The target is an HTH marR-type domain-containing protein from Secundilactobacillus.

Target sequence: MLTTAQLAGMRRFDRNYTYRLGLLAKHVFDTNLSWPEARVLMLIAETAPTSPKTVAAGLALDRSYTSRLINRLMAQSLLTKTPSAEDSRAVILELTTTGKQLNDTLNQLSDQQLRQLLDPLSPEEQQQVFDAIETLNRLLLP

Starting nanobody, numbered sequentially: DVQLQASGGGSVQAGGSLRLSCVASQNIFYGTPLGWYRQVPGSQRERVALIVGGFIEYAGSVEGRFTISRDNAKNSIYLQMNNLKPEDSAVYYCRASESYSYWGQGTQVTVSS

The predicted pose of the binder on its target:
């Protein structure tokens, strides 16, 4: 049976880790993107050619909200929207060259953040972190 | 470097079924968009199925006949292919989409008339 202390410990981790990742910041790192915009850009980079439906579902976001995020990214020339060959009422999303470059920059900045967290640790301590992440992925994020 | 191994291909008559498997050498599938692709010599790879989060998407040409699934405990994804047609003949690949694009080794599917 779960205890009050166990639940409180997990809540403290959730709050502290999301803070440490900078998720409360208005913008992602030193870019002009909000976190939802960055997540949309990243998912499109990973799944292009893709659709607004797939993006919304993949991020568990509302369809109307997702459409607004996509439009903001289009206004910044980061992605394109073209009609689907299979269904002319559907659209296909892809990143522009600028969008791909920004996505690469976001990945590099994320790697820098991870190095700042992990490099002070010994190799054994780093392995403990990776083992814990594997356990969490296996048990909580199947 | 994570290696992806696709297997389960073979020869089958039109109307038959095959099940493809793809296993990763390490646990990298959590939260990663996962897909099956196919390629006929001289053509670009075509995505036939995608899992992203809890959402599943199929190419129109295979919808209703193919089913993608995953078993994170086994570091595996699967493609169940039913009612196969000669045009489904191709080398099939699996992919885990993340910062360092991971491709599976291909497995040949041949569907005879």

All structures and binding outcomes here are computed predictions rather than measurements.

## Variant 1

Q: What happens when the binder's CDR2 changes from F to D at position 55?

A: Predicted binding is much weaker. F55 rests against target T54 and A57, whereas D55 yields no reliable model of the complex. A small, charged side chain probably suits this patch poorly.

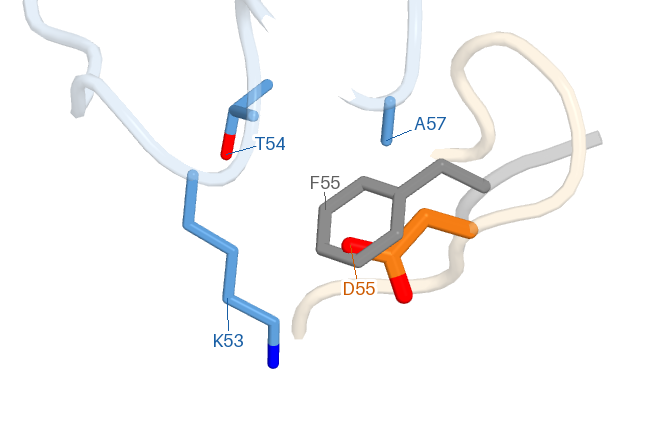
F to D at position 55 near target K53, T54 and A57, with the old side chain gray, the new one orange and target residues blue. In every panel, a dashed line is a polar contact in that particular model; a bond that most other predictions lack is treated as absent in the text.

## Variant 2

Q: How does Y to D at position 30, in CDR1, fare?

A: The calculation disfavors it. Y30 lies against target N137, L141 and P142, while D30 only grazes P142. Binder N27 also loses its hydrogen bond to target E134, though new contacts form elsewhere. Aspartate seems a poor substitute for a ring beside nonpolar residues.

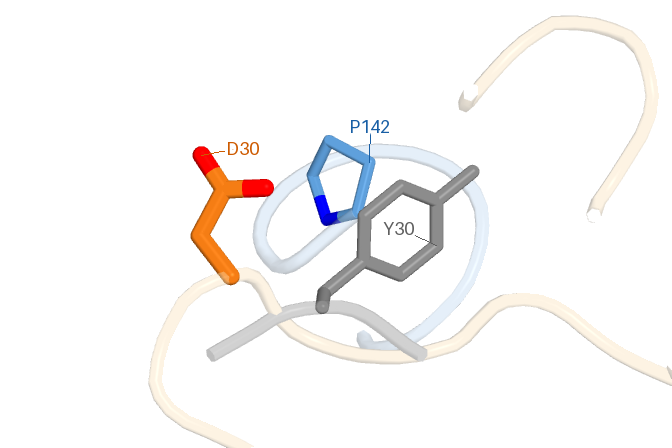
Y to D at position 30 near target P142, with the old binder overlaid on the new pose.

## Variant 3

Q: What about Y to F at position 30?

A: Predicted binding is about the same, and Y30 stays. F30 touches target P142 but no longer N137 or L141, so the hydroxyl and those contacts appear dispensable.

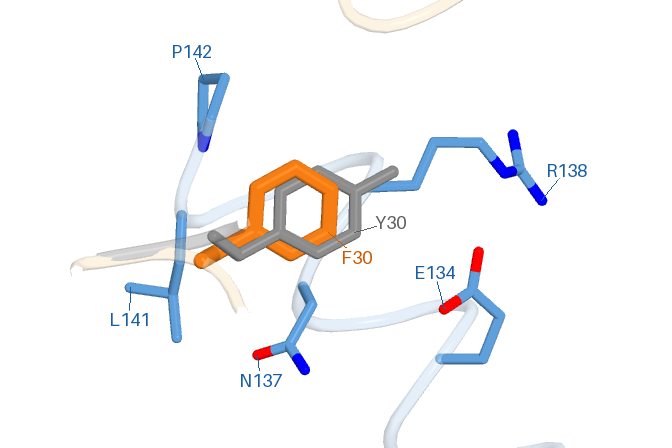
Y to F at position 30 near target N137, L141 and P142.

## Variant 4

Q: What does S to A at position 97, in CDR3, do?

A: It is predicted to strengthen binding and becomes the baseline. Alanine sits against target E46 as serine did, and binder R95 gains a hydrogen bond to that residue's backbone. Removing the hydroxyl may let the loop settle better.

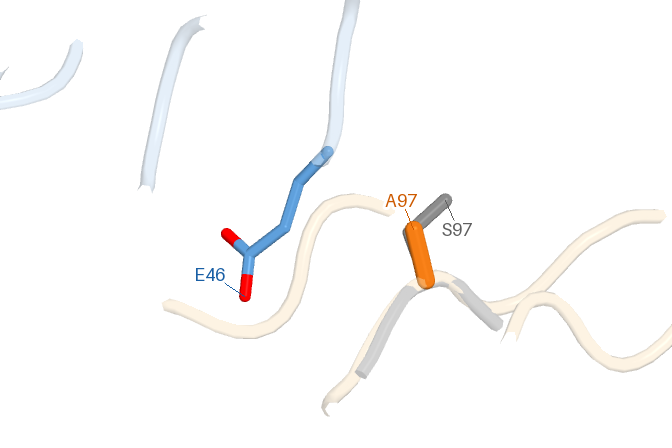
S to A at position 97 beside target E46.

## Variant 5

Q: How do Y to D at position 30, F to H at position 55 and S to D at position 101 fare together?

A: The modelled interface deteriorates. D30 gives up target L141 and scarcely reaches P142. H55 keeps the old ring's contacts, adds target K53 and hydrogen-bonds to T54, while CDR3 position 101 still makes no lasting contact. D30, already disfavored alone, is the likeliest cause.

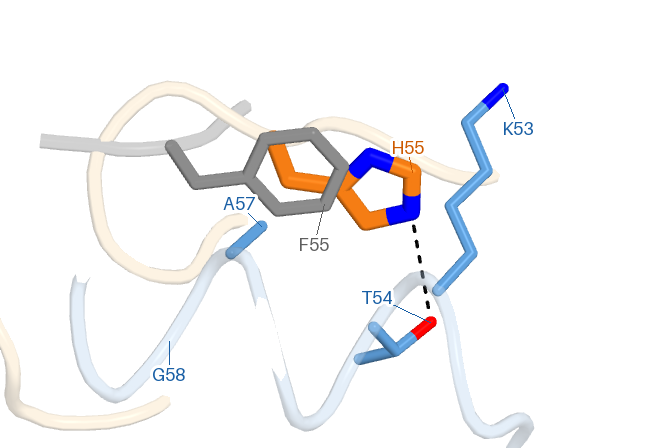
F to H at position 55 near target K53, T54 and A57.

## Variant 6

Q: What follows from I to T at position 56, A to S at position 97 and E to P at position 98?

A: Predicted binding is weaker. P98 moves against target E46, but S97 only brushes it, and binder R95 loses its hydrogen bond. Neither residue at CDR2 position 56 engages the target. Restoring serine may account for the decline, though it is not isolated here.

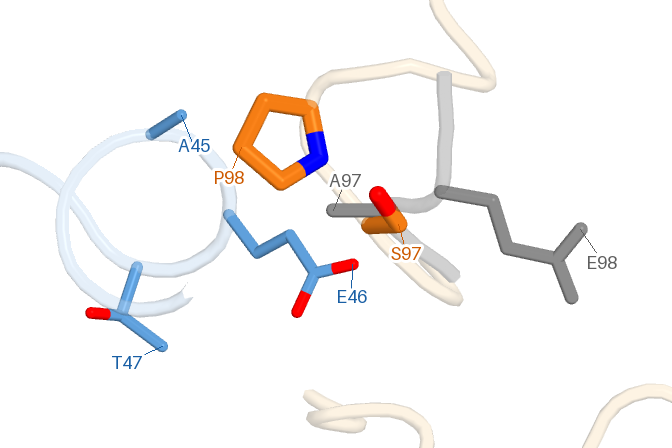
E to P at position 98 and A to S at position 97 near target E46, with the old binder overlaid on the new pose.

## Variant 7

Q: What is the effect of A to E at position 97?

A: The calculation strongly disfavors it. A97 touches target E46, and with E97 the complex cannot be modelled confidently. The longer, acidic side chain probably crowds and repels the target's glutamate.

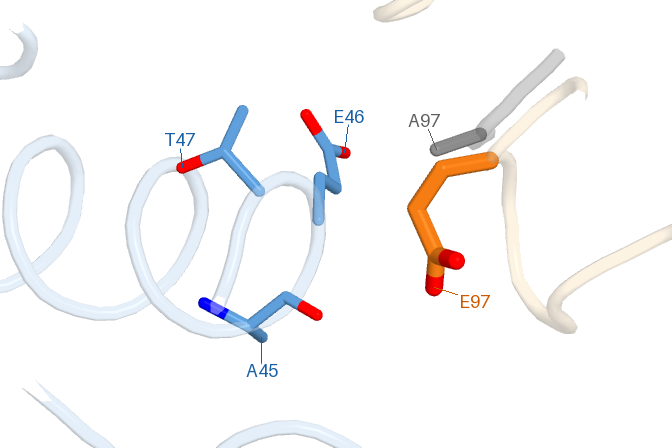
A to E at position 97 near target A45, E46 and T47.

## Variant 8

Q: How does G to S at position 53 combine with A to E at position 97?

A: Predicted binding is far weaker, with no trustworthy model of the complex. G53, in CDR2, has no stable target contact in the baseline. E97 alone gives the same outcome, so little can be learned about S53.

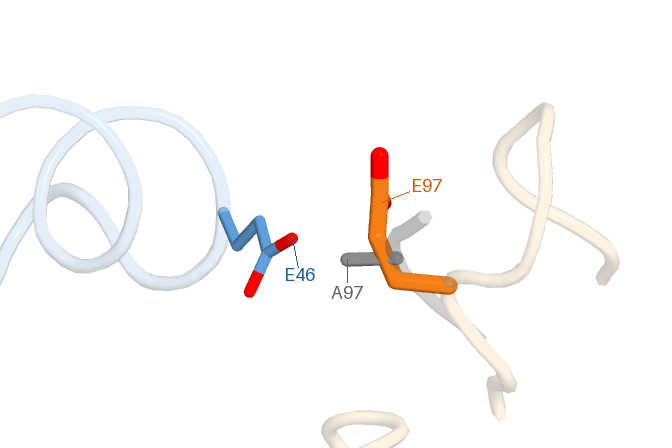
A to E at position 97 beside target E46.

## Variant 9

Q: What happens in CDR1 with N to Y at position 27 and F to Y at position 29?

A: The modelled interface improves, and both changes enter the baseline. N27's hydrogen bond to target E134 gives way to a ring lying across E134, N137 and R138. Y29 keeps target N137 and adds I133. Broader coverage of this helix plausibly helps, though neither change is tested alone.

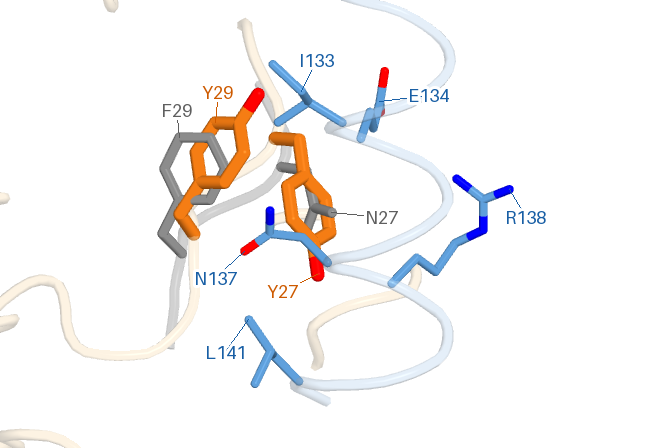
N to Y at position 27 and F to Y at position 29 near target I133, E134, N137 and R138.

## Variant 10

Q: How do Y to R at position 27, Y to W at position 30 and R to L at position 95 perform?

A: They are predicted to weaken binding. R27 forms a salt bridge with target E134, and W30 adds a backbone hydrogen bond with L141. However, L95 exchanges the hydrogen bond to target E46 for contact with T47. The binder shifts, gaining some contacts but losing those of Y29 with target I133 and P33 with target E46. No single change can be blamed.

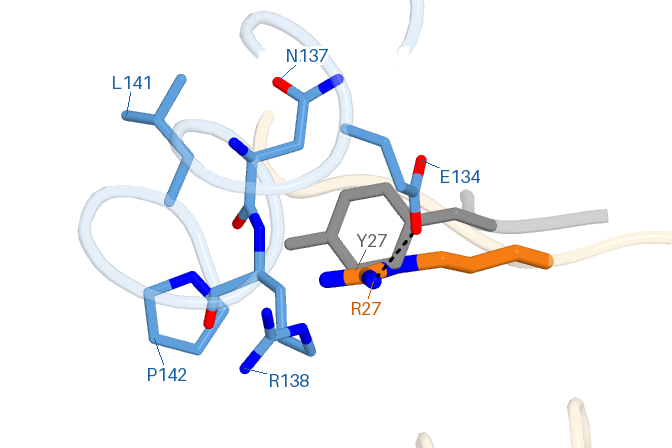
Y to R at position 27 near target E134, N137 and R138.

## Variant 11

Q: What do G to R at position 53 and F to H at position 55 do?

A: Predicted binding hardly moves, so the baseline stands. R53 hydrogen-bonds to the backbone of target G58 but approaches the similarly charged R39, effects that may cancel. H55 retains target A57, while binder E57 takes up packing against T54.

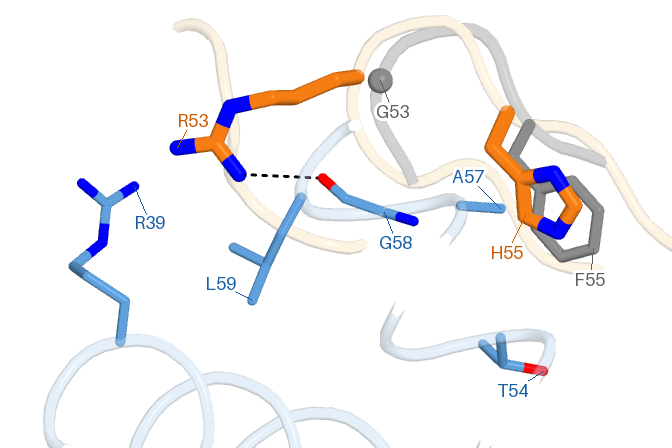
G to R at position 53 and F to H at position 55 near target R39, T54, A57 and G58.

## Variant 12

Q: And F to H at position 55 alone?

A: The calculation shows no clear preference, and F55 stays. Histidine again trades away target T54, which binder E57 covers, and keeps A57. Unlike aspartate, this polar ring appears to be an adequate replacement.

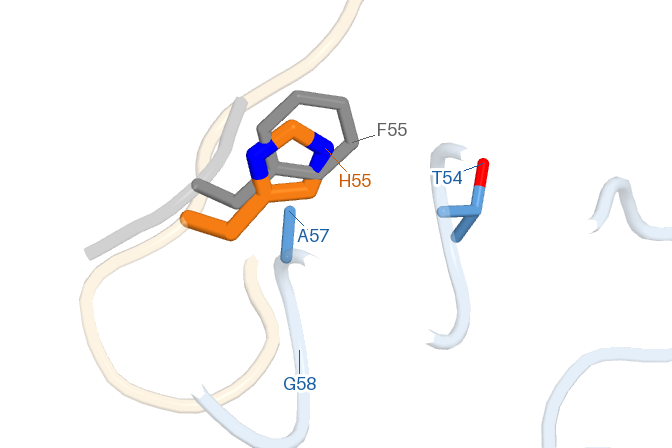
F to H at position 55 near target T54, A57 and G58.

## Variant 13

Q: What comes of Y to R at position 27, F to Y at position 55 and E to R at position 57?

A: The modelled interface deteriorates sharply. R27 retains only target R138, and binder Y29 loses target I133. Y55 preserves the old ring's contacts, but R57 lacks glutamate's hydrogen bond to target T54. The arginines are the likelier culprits, though neither is isolated.

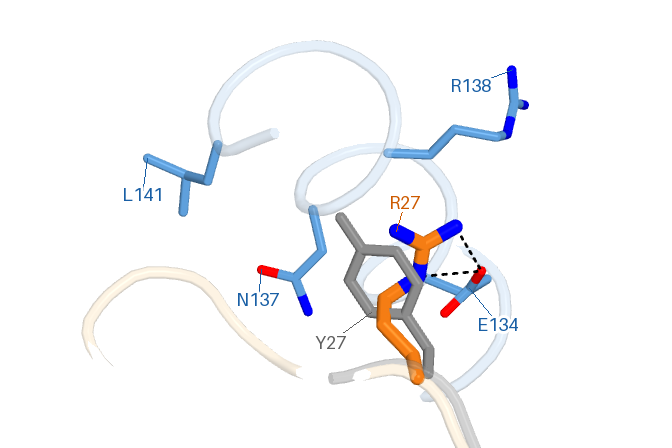
Y to R at position 27 near target E134, N137 and R138.

## Variant 14

Q: How do Y to M at position 27, Y to F at position 30 and S to D at position 99 fare?

A: Predicted binding is much weaker. M27 loses target R138, while F30 keeps L141 and gains a backbone hydrogen bond to N137. In CDR3, D99 loses serine's faint contact with target E46 and N107, and binder L50 and R95 lose their contacts with target T47 and E46. Repulsion between D99 and target E46 may contribute, as may removing the ring at position 27.

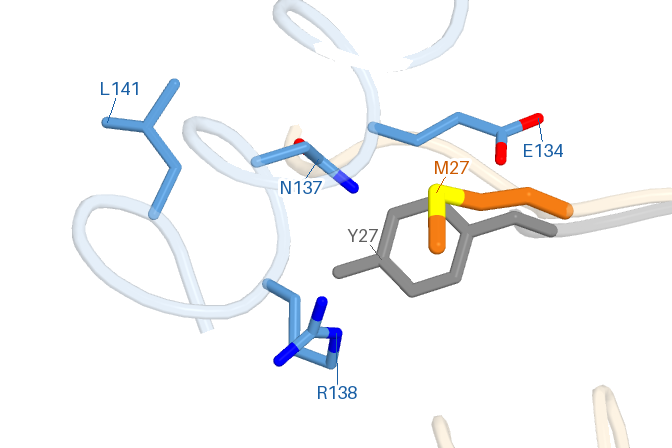
Y to M at position 27 near target E134, N137 and R138.

## Variant 15

Q: What results from I to L at position 28, Y to F at position 29 and S to G at position 99?

A: The calculation favors this combination, which becomes the baseline. G99 hydrogen-bonds through its backbone to target E46 and N107, which serine only skims. F29 keeps target I133 and N137, and position 28 still has no lasting contact. Glycine's flexibility may allow a closer approach, though the gain belongs to the group.

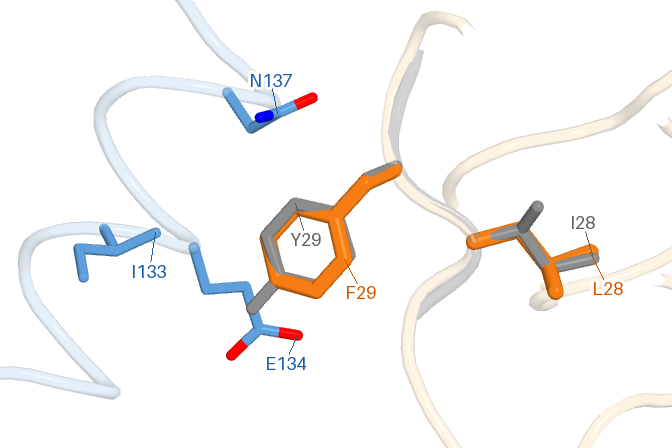
I to L at position 28 and Y to F at position 29 near target I133, E134 and N137.

## Variant 16

Q: On this baseline, what do G to R at position 53 and F to H at position 55 do?

A: Predicted binding is essentially unchanged, and neither change is kept. R53 only grazes target G58, while H55 keeps T54 and A57 and adds K53. In CDR1, Y30 takes over packing against target N137 and R138 from Y27, and F29 loses I133. Contacts seem rearranged without net benefit.

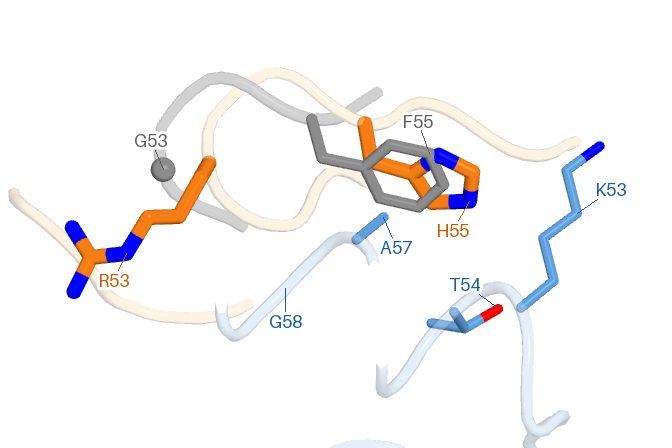
G to R at position 53 and F to H at position 55 near target K53, T54, A57 and G58.

## What the predictions favor

Variant 15 is the best design, with a confidently modelled interface and much stronger predicted binding than the start. Its net changes are Y27, L28, A97 and G99.

Sequence: DVQLQASGGGSVQAGGSLRLSCVASQYLFYGTPLGWYRQVPGSQRERVALIVGGFIEYAGSVEGRFTISRDNAKNSIYLQMNNLKPEDSAVYYCRAAEGYSYWGQGTQVTVSS

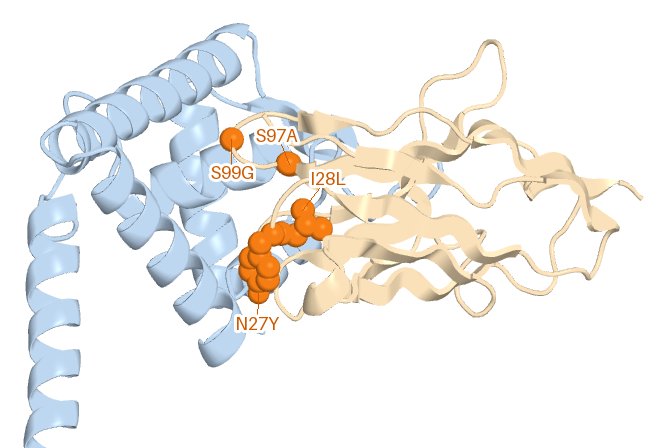
The whole final complex, with the target pale blue, the binder pale orange and side chains that differ from the start as orange spheres.

Along the target's C-terminal stretch, from I133 to L141, the predictions favor aromatic binder residues: Y27, F29, and Y or F at position 30. Around target E46, they favor small, uncharged A97 and G99, with R95 bonding to the target backbone. Binder P33, L50 and framework R47 meet target T47, though these positions are never varied. At target T54 and A57, F or H serves at binder position 55, alongside the hydrogen bond from binder E57.

The predictions argue against aspartate at binder positions 30 and 55 and glutamate at 97. They also caution against R or M at 27, R at 57, L at 95 and D at 99, although these appear only in combinations.